Client: The target is bacterial acetyl-coenzyme A synthetase, with this sequence: MRIGTAEIYRQVERVDEVLESLVIGQNWPVGTYGDVRIVLFVRLRGELRLDEALIDKIKRQIRDNTTPRHVPARVVQVRDIPRTKSNKIVELAVRNLIHGDPVKNLSALANSEALEEYRQLRVDLERA

The starting minibinder is: SYEERMREYLRIIREAGPDDPRGEEAARRMLLLYIQAGPTPEAIRVYSEAWAEYRRLEAEAAQ

The predicted pose of the binder on its target:
Amino acid sequence: MRIGTAEIYRQVERVDEVLESLVIGQNWPVGTYGDVRIVLFVRLRGELRLDEALIDKIKRQIRDNTTPRHVPARVVQVRDIPRTKSNKIVELAVRNLIHGDPVKNLSALANSEALEEYRQLRVDLERA
Amino acid sequence: SYEERMREYLRIIREAGPDDPRGEEAARRMLLLYIQAGPTPEAIRVYSEAWAEYRRLEAEAAQ
């Protein structure tokens, strides 16, 4: 259960193209402590690719139906979302990766190979 | 600190009301502060307590 962000996930669930998602707070602007933006990572159905139209659809779904102020600043497609061997999403690991912080307990992940994509995405997320 | 900032946001909500623009912004900032901190056990505990109080204030305002 994702305390605090349940409303965002509830709205993203209504977007048929999205299989699963992960909400992460990114310190923003880069190097700024005390301010933050929302980054939404999405895994899409089949071979779908995230384009501007789908990004707008996701943002409108969240904006129009719950709390417009919580609209993600970035929506980013990923191939997989990290999980524990008990099938729980590991939000802290992803948060640490996009901030360049150490990730603990890597051996507890069922799909640790998923993390490499987030290390690569960090560069793009720091630019914009 | 995280806990002190969360209590300050709650104070603003109590004073302005959850429907006042200042109260609405404070409630938004509570979520952003939690998302920034990440889901550690301590961050979850503090946020959960603060969020429960915010929801109580919202319910009172909606009567």

Consultant: All structures and effects on binding here are computational judgments of a predicted interface, not measurements.

Client: What does swapping tryptophan 51 to tyrosine, in the binder's third helix, do?

Consultant: It ranks higher and becomes the working design. The starting binder has no reliable placement on the target, whereas Tyr51 hydrogen-bonds to the target's Glu7 and the backbone of Thr67. Its hydroxyl probably reaches partners that tryptophan cannot.

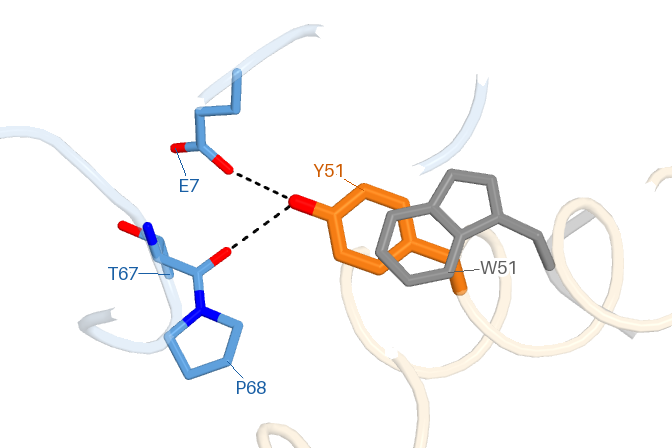
Tryptophan 51 to tyrosine near Glu7, Thr67 and Pro68, with the old side chain gray, the new one orange and target residues blue. Each close-up shows one of several predicted models, with close polar atoms joined by dashes; some don't hold up in repeat predictions, and the text doesn't count them.

Client: And glutamate 24 to phenylalanine, in the second helix?

Consultant: That ranks far lower. Glu24 only grazes the target's Pro68 and Arg69, and with phenylalanine the binder has no clear position. The ring may be too bulky beside this loop.

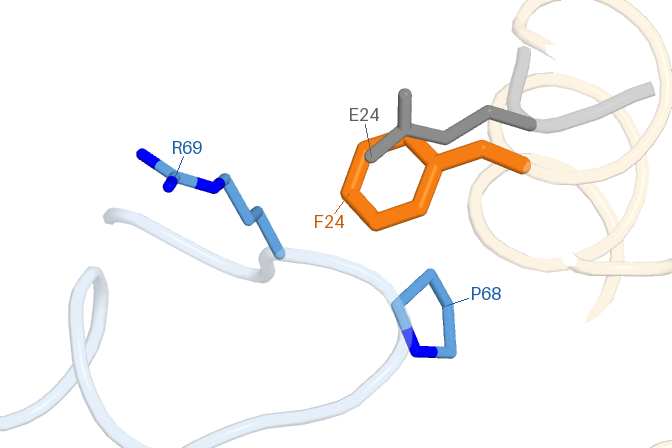
Glutamate 24 to phenylalanine, with the target's Pro68 and Arg69.

Client: What about glycine 38 to aspartate with proline 39 to lysine, in the loop after that helix?

Consultant: The pair is predicted to be very damaging. Gly38 brushes the target's Arg95, and Pro39 its Lys88 and Glu91; afterwards the docking is uncertain. Glycine and proline often shape turns, so the loop may be disturbed, but neither swap can be singled out.

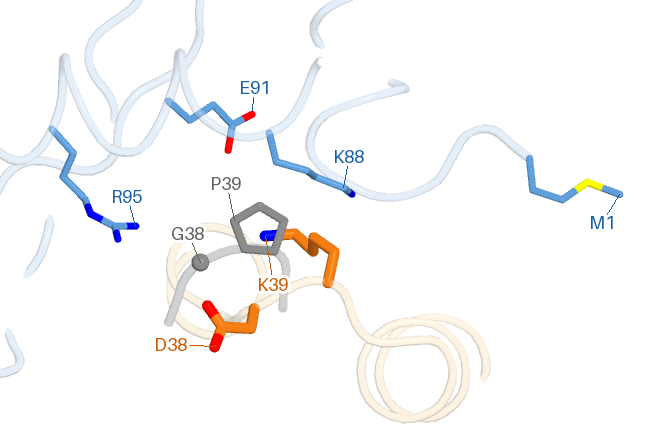
Glycine 38 to aspartate and proline 39 to lysine, near the target's Lys88, Glu91 and Arg95.

Client: How does leucine 32 to isoleucine fare, in the second helix?

Consultant: Far lower in the ranking. Leu32 rests on Val36 and Ile38 in a target strand, while isoleucine yields no dependable placement. Both are hydrophobic, but isoleucine branches next to the backbone, which may suit the helix and this surface less well.

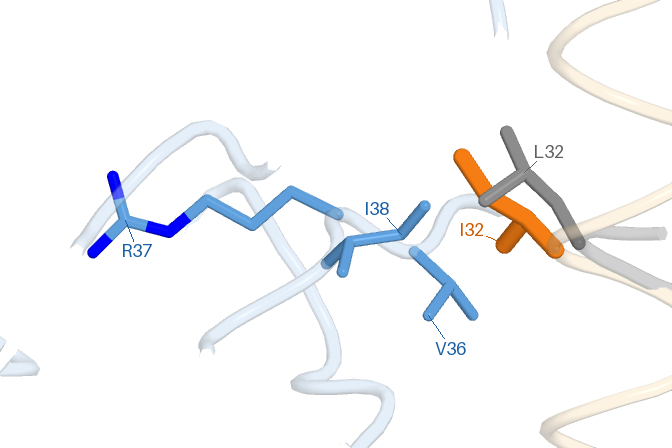
Leucine 32 to isoleucine, with the target's Val36, Arg37 and Ile38.

Client: Suppose the third helix takes tyrosine 47 to asparagine and tyrosine 54 to valine?

Consultant: Heavy damage is predicted. Tyr47 covers the target's Gly4, and Tyr54 lies against Thr67 and Pro68. Without them the binder has no settled position, plausibly because broad ring surfaces are lost, though their separate contributions are unknown.

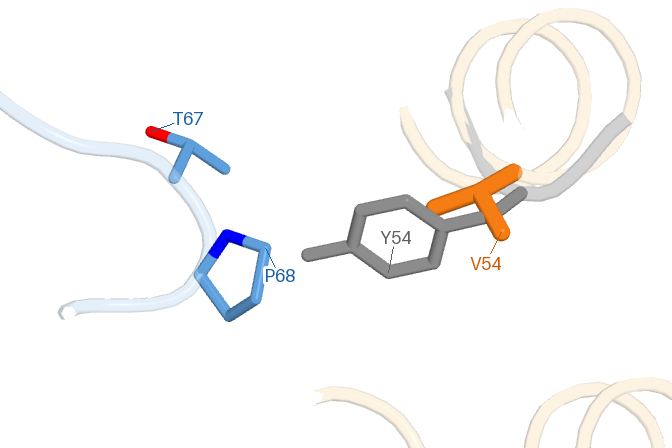
Tyrosine 54 to valine, laid onto the earlier design's pose beside the target's Thr67 and Pro68.

Client: What happens with leucine 31 to tyrosine, in the second helix?

Consultant: The design ranks much lower. Leu31 nestles against the target's Gly4 and His70, and tyrosine leaves the complex poorly defined. That space probably cannot hold a longer, rigid side chain.

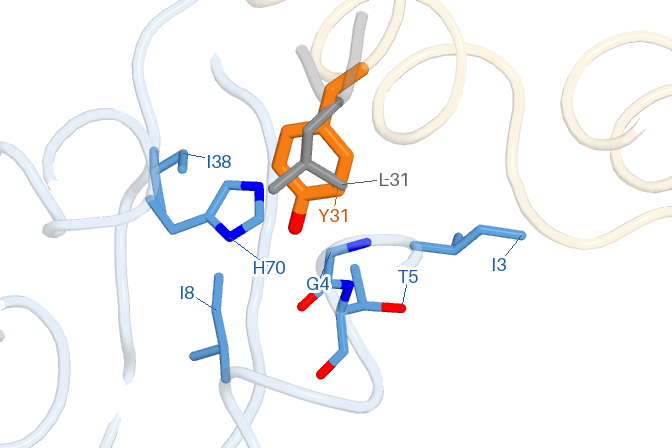
Leucine 31 to tyrosine, with target residues including Gly4, Thr5 and His70.

Client: And leucine 32 to valine together with tyrosine 51 to glutamine?

Consultant: These are predicted to be strongly damaging, leaving no trustworthy placement. They alter both the hydrophobic contact with the target's Val36 and Ile38 and the residue hydrogen-bonding to Glu7 and Thr67. Valine branches early, like isoleucine, but either swap could be responsible.

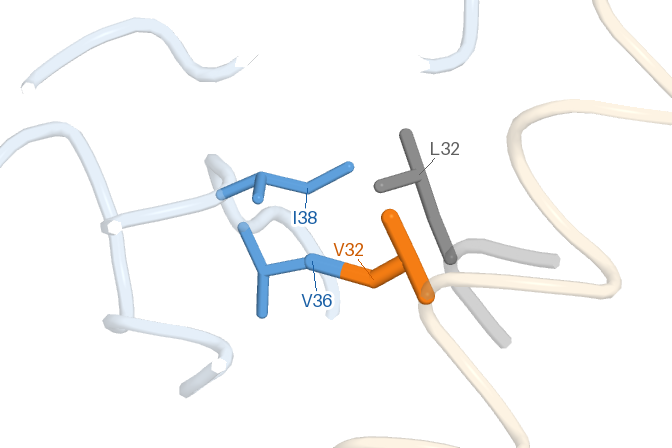
Leucine 32 to valine, with the target's Val36 and Ile38.

Client: What of alanine 37 to tryptophan, ending the second helix, with proline 39 to asparagine?

Consultant: That combination ranks lower. Ala37 skims the target's Arg95, and Pro39 its Lys88 and Glu91; the variant has no clear docking position. Added bulk or a looser loop could explain it.

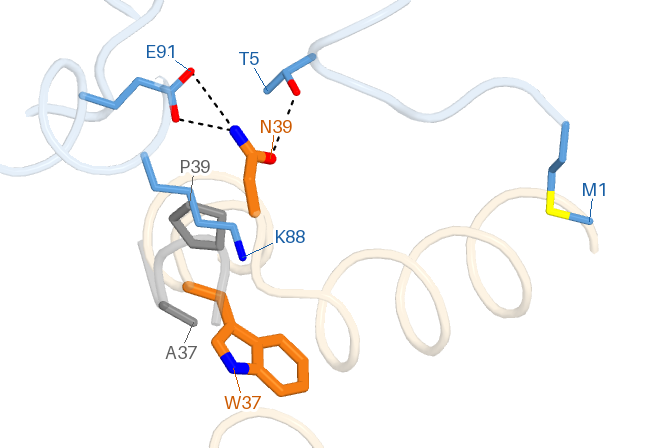
Alanine 37 to tryptophan and proline 39 to asparagine, near the target's Thr5, Lys88 and Glu91.

Client: Where does isoleucine 35 to leucine, in the second helix, land?

Consultant: Higher, so it joins the working design. Ile35 touches the target's Thr5 and Ile38. Leu35 keeps Ile38 and reaches Val23 and Gly25, while its backbone hydrogen-bonds to Arg95. Leucine's later branch seems to fit these strands better, even though the binder's Tyr34 leaves Gly4 and Tyr51 loses its bond to Thr67.

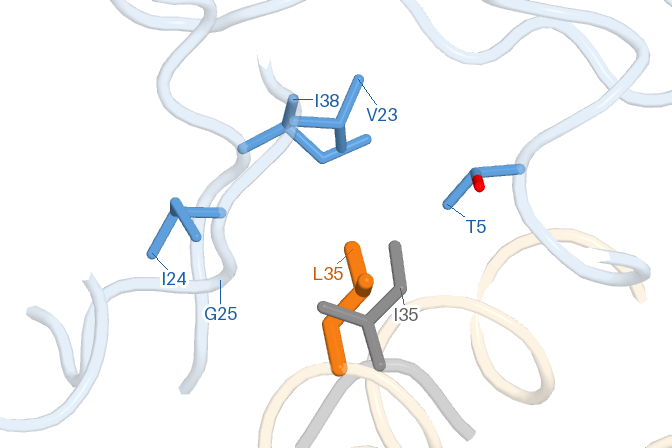
Isoleucine 35 to leucine, with the target's Thr5, Val23, Gly25 and Ile38.

Client: How about arginine 28 to isoleucine, in the same helix?

Consultant: It ranks far lower. Arg28 lies along the target's Pro68 and His70, whereas Ile28 meets Ile3 and Arg69. The binder's Ala27 and Tyr54 lose Pro68, and Leu31 loses His70, suggesting a shifted binder. Its Glu25 gains a salt bridge to Arg69 and Pro39 meets Glu91, but its Arg55 comes near the target's Arg2, a like charge.

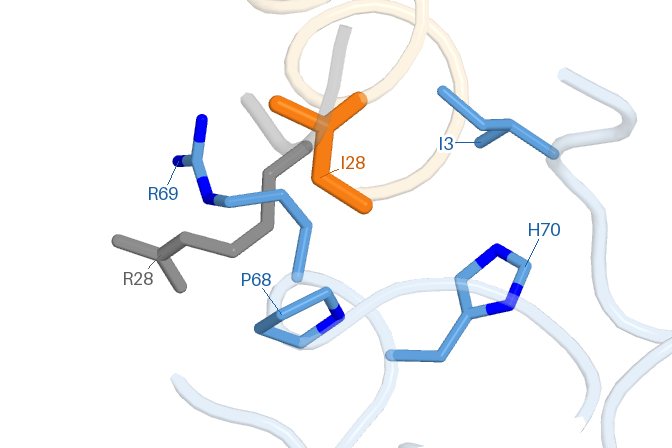
Arginine 28 to isoleucine, with the target's Ile3, Pro68, Arg69 and His70.

Client: What does glutamine 36 to tyrosine do, also in that helix?

Consultant: It is predicted to be damaging. Tyr36 keeps glutamine's contact with the target's Val36 and the backbone hydrogen bond to Arg95, and adds Gly34. However, the binder's Arg28 loses His70, so accommodating the ring may cost a better contact elsewhere.

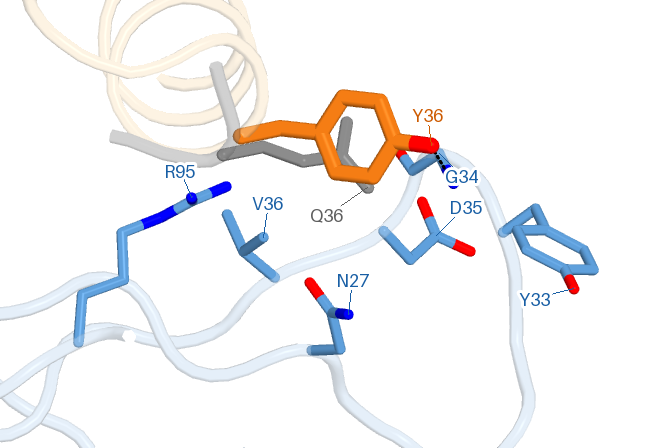
Glutamine 36 to tyrosine, with target residues including Gly34, Val36 and Arg95.

Client: And glutamate 24 to valine?

Consultant: This swap is predicted to be advantageous and is carried forward. Glu24 by now leans on the target's Pro68, while Val24 only brushes it, so added contact doesn't explain the gain. Considering phenylalanine too, a small uncharged side chain may simply fit best.

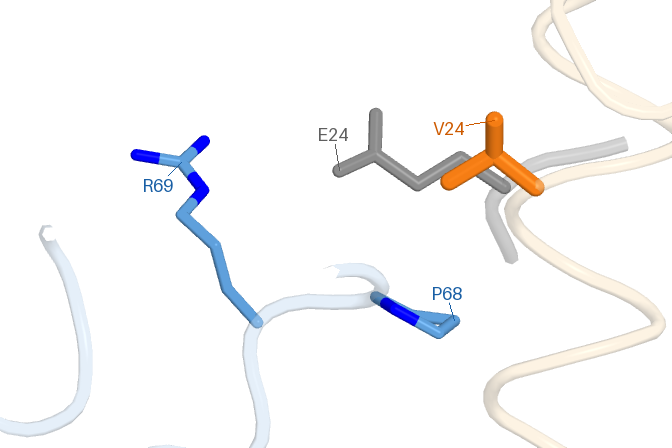
Glutamate 24 to valine, with the target's Pro68 and Arg69.

Client: What about two loop swaps, aspartate 19 to asparagine and proline 39 to tyrosine?

Consultant: Together they rank higher, and both enter the working design. Position 19 has no consistent target contact either way. Pro39 touches the target's Leu92, while Tyr39 spreads across Glu91, Leu92 and Arg95 on a helix; the binder's Gln36 meanwhile loses Val36. The broad ring is a plausible contributor, but this step cannot separate the swaps.

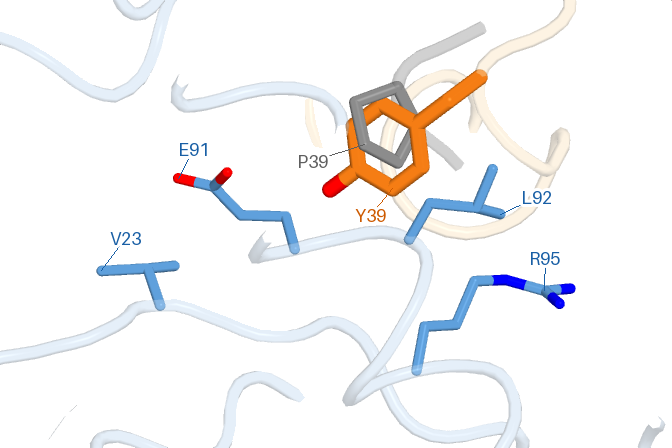
Proline 39 to tyrosine, with the target's Val23, Glu91, Leu92 and Arg95.

Client: How does leucine 32 to isoleucine do in this working design?

Consultant: Again it ranks far lower. Leucine's fit against the target's Val36 and Ile38 gives way to an uncertain placement. The repeat suggests that shape matters here beyond hydrophobicity.

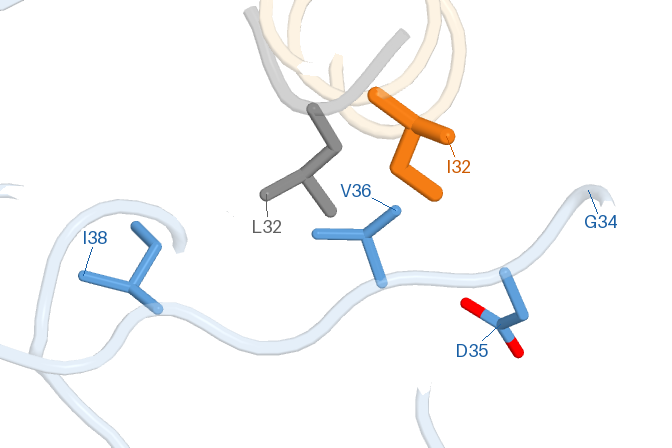
Leucine 32 to isoleucine, with the target's Gly34, Asp35, Val36 and Ile38.

Client: And arginine 28 to lysine?

Consultant: The prediction is severe damage. Lys28 keeps the positive charge and still touches the target's Pro68 and His70, so the contacts don't explain it. Arginine's flat guanidinium group, which isoleucine also lacks, may matter.

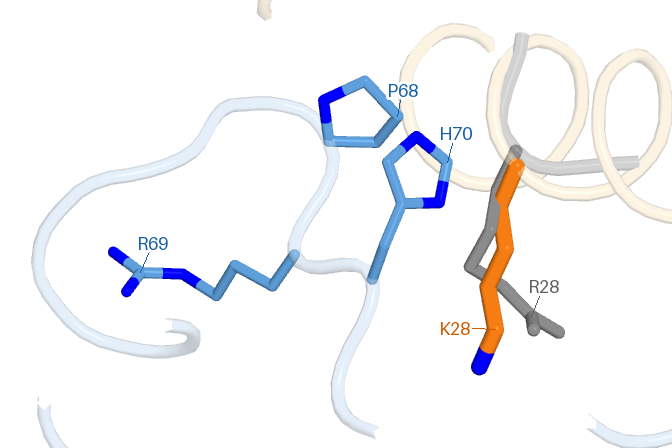
Arginine 28 to lysine, with the target's Pro68, Arg69 and His70.

Client: What comes of isoleucine 44 to glutamine, in the third helix?

Consultant: It ranks much lower. Ile44 has no regular target contact and Gln44 merely grazes the target's Arg2, which doesn't account for the drop. Isoleucine may support the binder's own fold.

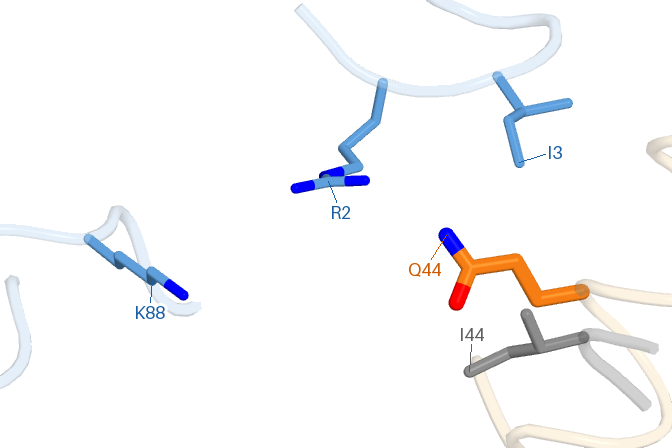
Isoleucine 44 to glutamine, with the target's Arg2, Ile3 and Lys88.

Client: And tyrosine 39 to isoleucine with tyrosine 54 to phenylalanine?

Consultant: That pair is predicted to be highly damaging. Ile39 retains the target's Glu91 but loses Leu92 and Arg95, while Phe54 touches Pro68 as tyrosine does. The binder's Val24 also loses Pro68, and Tyr51 loses Gly4. Reduced coverage at 39 is a likely factor, though the missing hydroxyl at 54 could contribute.

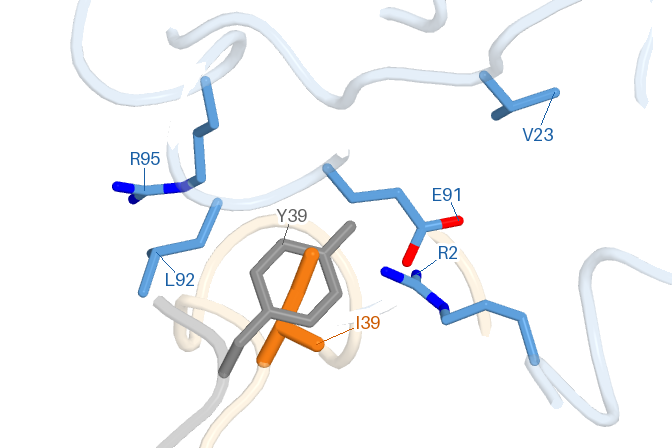
Tyrosine 39 to isoleucine, with target residues including Glu91, Leu92 and Arg95.

Client: Which design is best overall?

Consultant: The one carrying Asn19, Val24, Leu35, Tyr39 and Tyr51, which ranks far higher than the start and has a confidently predicted interface: SYEERMREYLRIIREAGPNDPRGVEAARRMLLLYLQAGYTPEAIRVYSEAYAEYRRLEAEAAQ

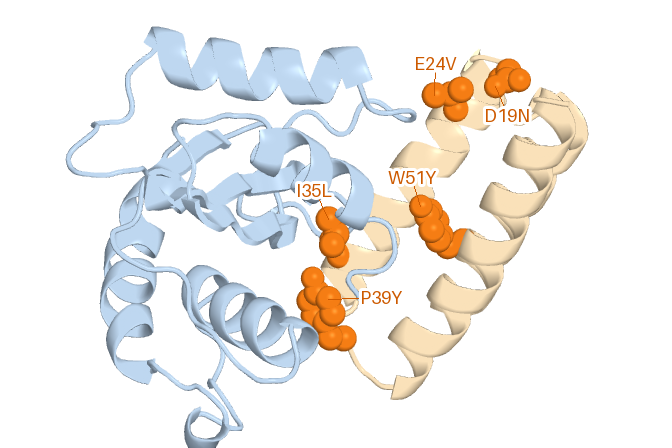
The whole final complex, with the target pale blue, the binder pale orange and side chains differing from the start as orange spheres.

Client: So what does this target want from a binder?

Consultant: The predictions favor leucines along the second helix: Leu31 against the target's Gly4, Thr5 and His70, Leu32 against Val36 and Ile38, and Leu35 against Gly25 and Ile38. Beside them, the binder's polar Gln36 hydrogen-bonds to Asn27 and, through its backbone, to Arg95.

Around the target's Pro68, they favor small side chains at 24 and 27, with Arg28, which also reaches His70. Tyrosines supply broad surfaces: Tyr39 on the target's Glu91, Leu92 and Arg95, Tyr47 and Tyr51 on Ile3 and Gly4, and Tyr54 on Pro68, although support for 39, 47 and 54 comes from paired swaps.

They disfavor aromatic rings at 24, 31 and 36, early branching at 32 and 35, and replacing Ile44 with glutamine. Even lysine for Arg28 is predicted to be costly, so matching charge or hydrophobicity alone appears insufficient without the matching shape.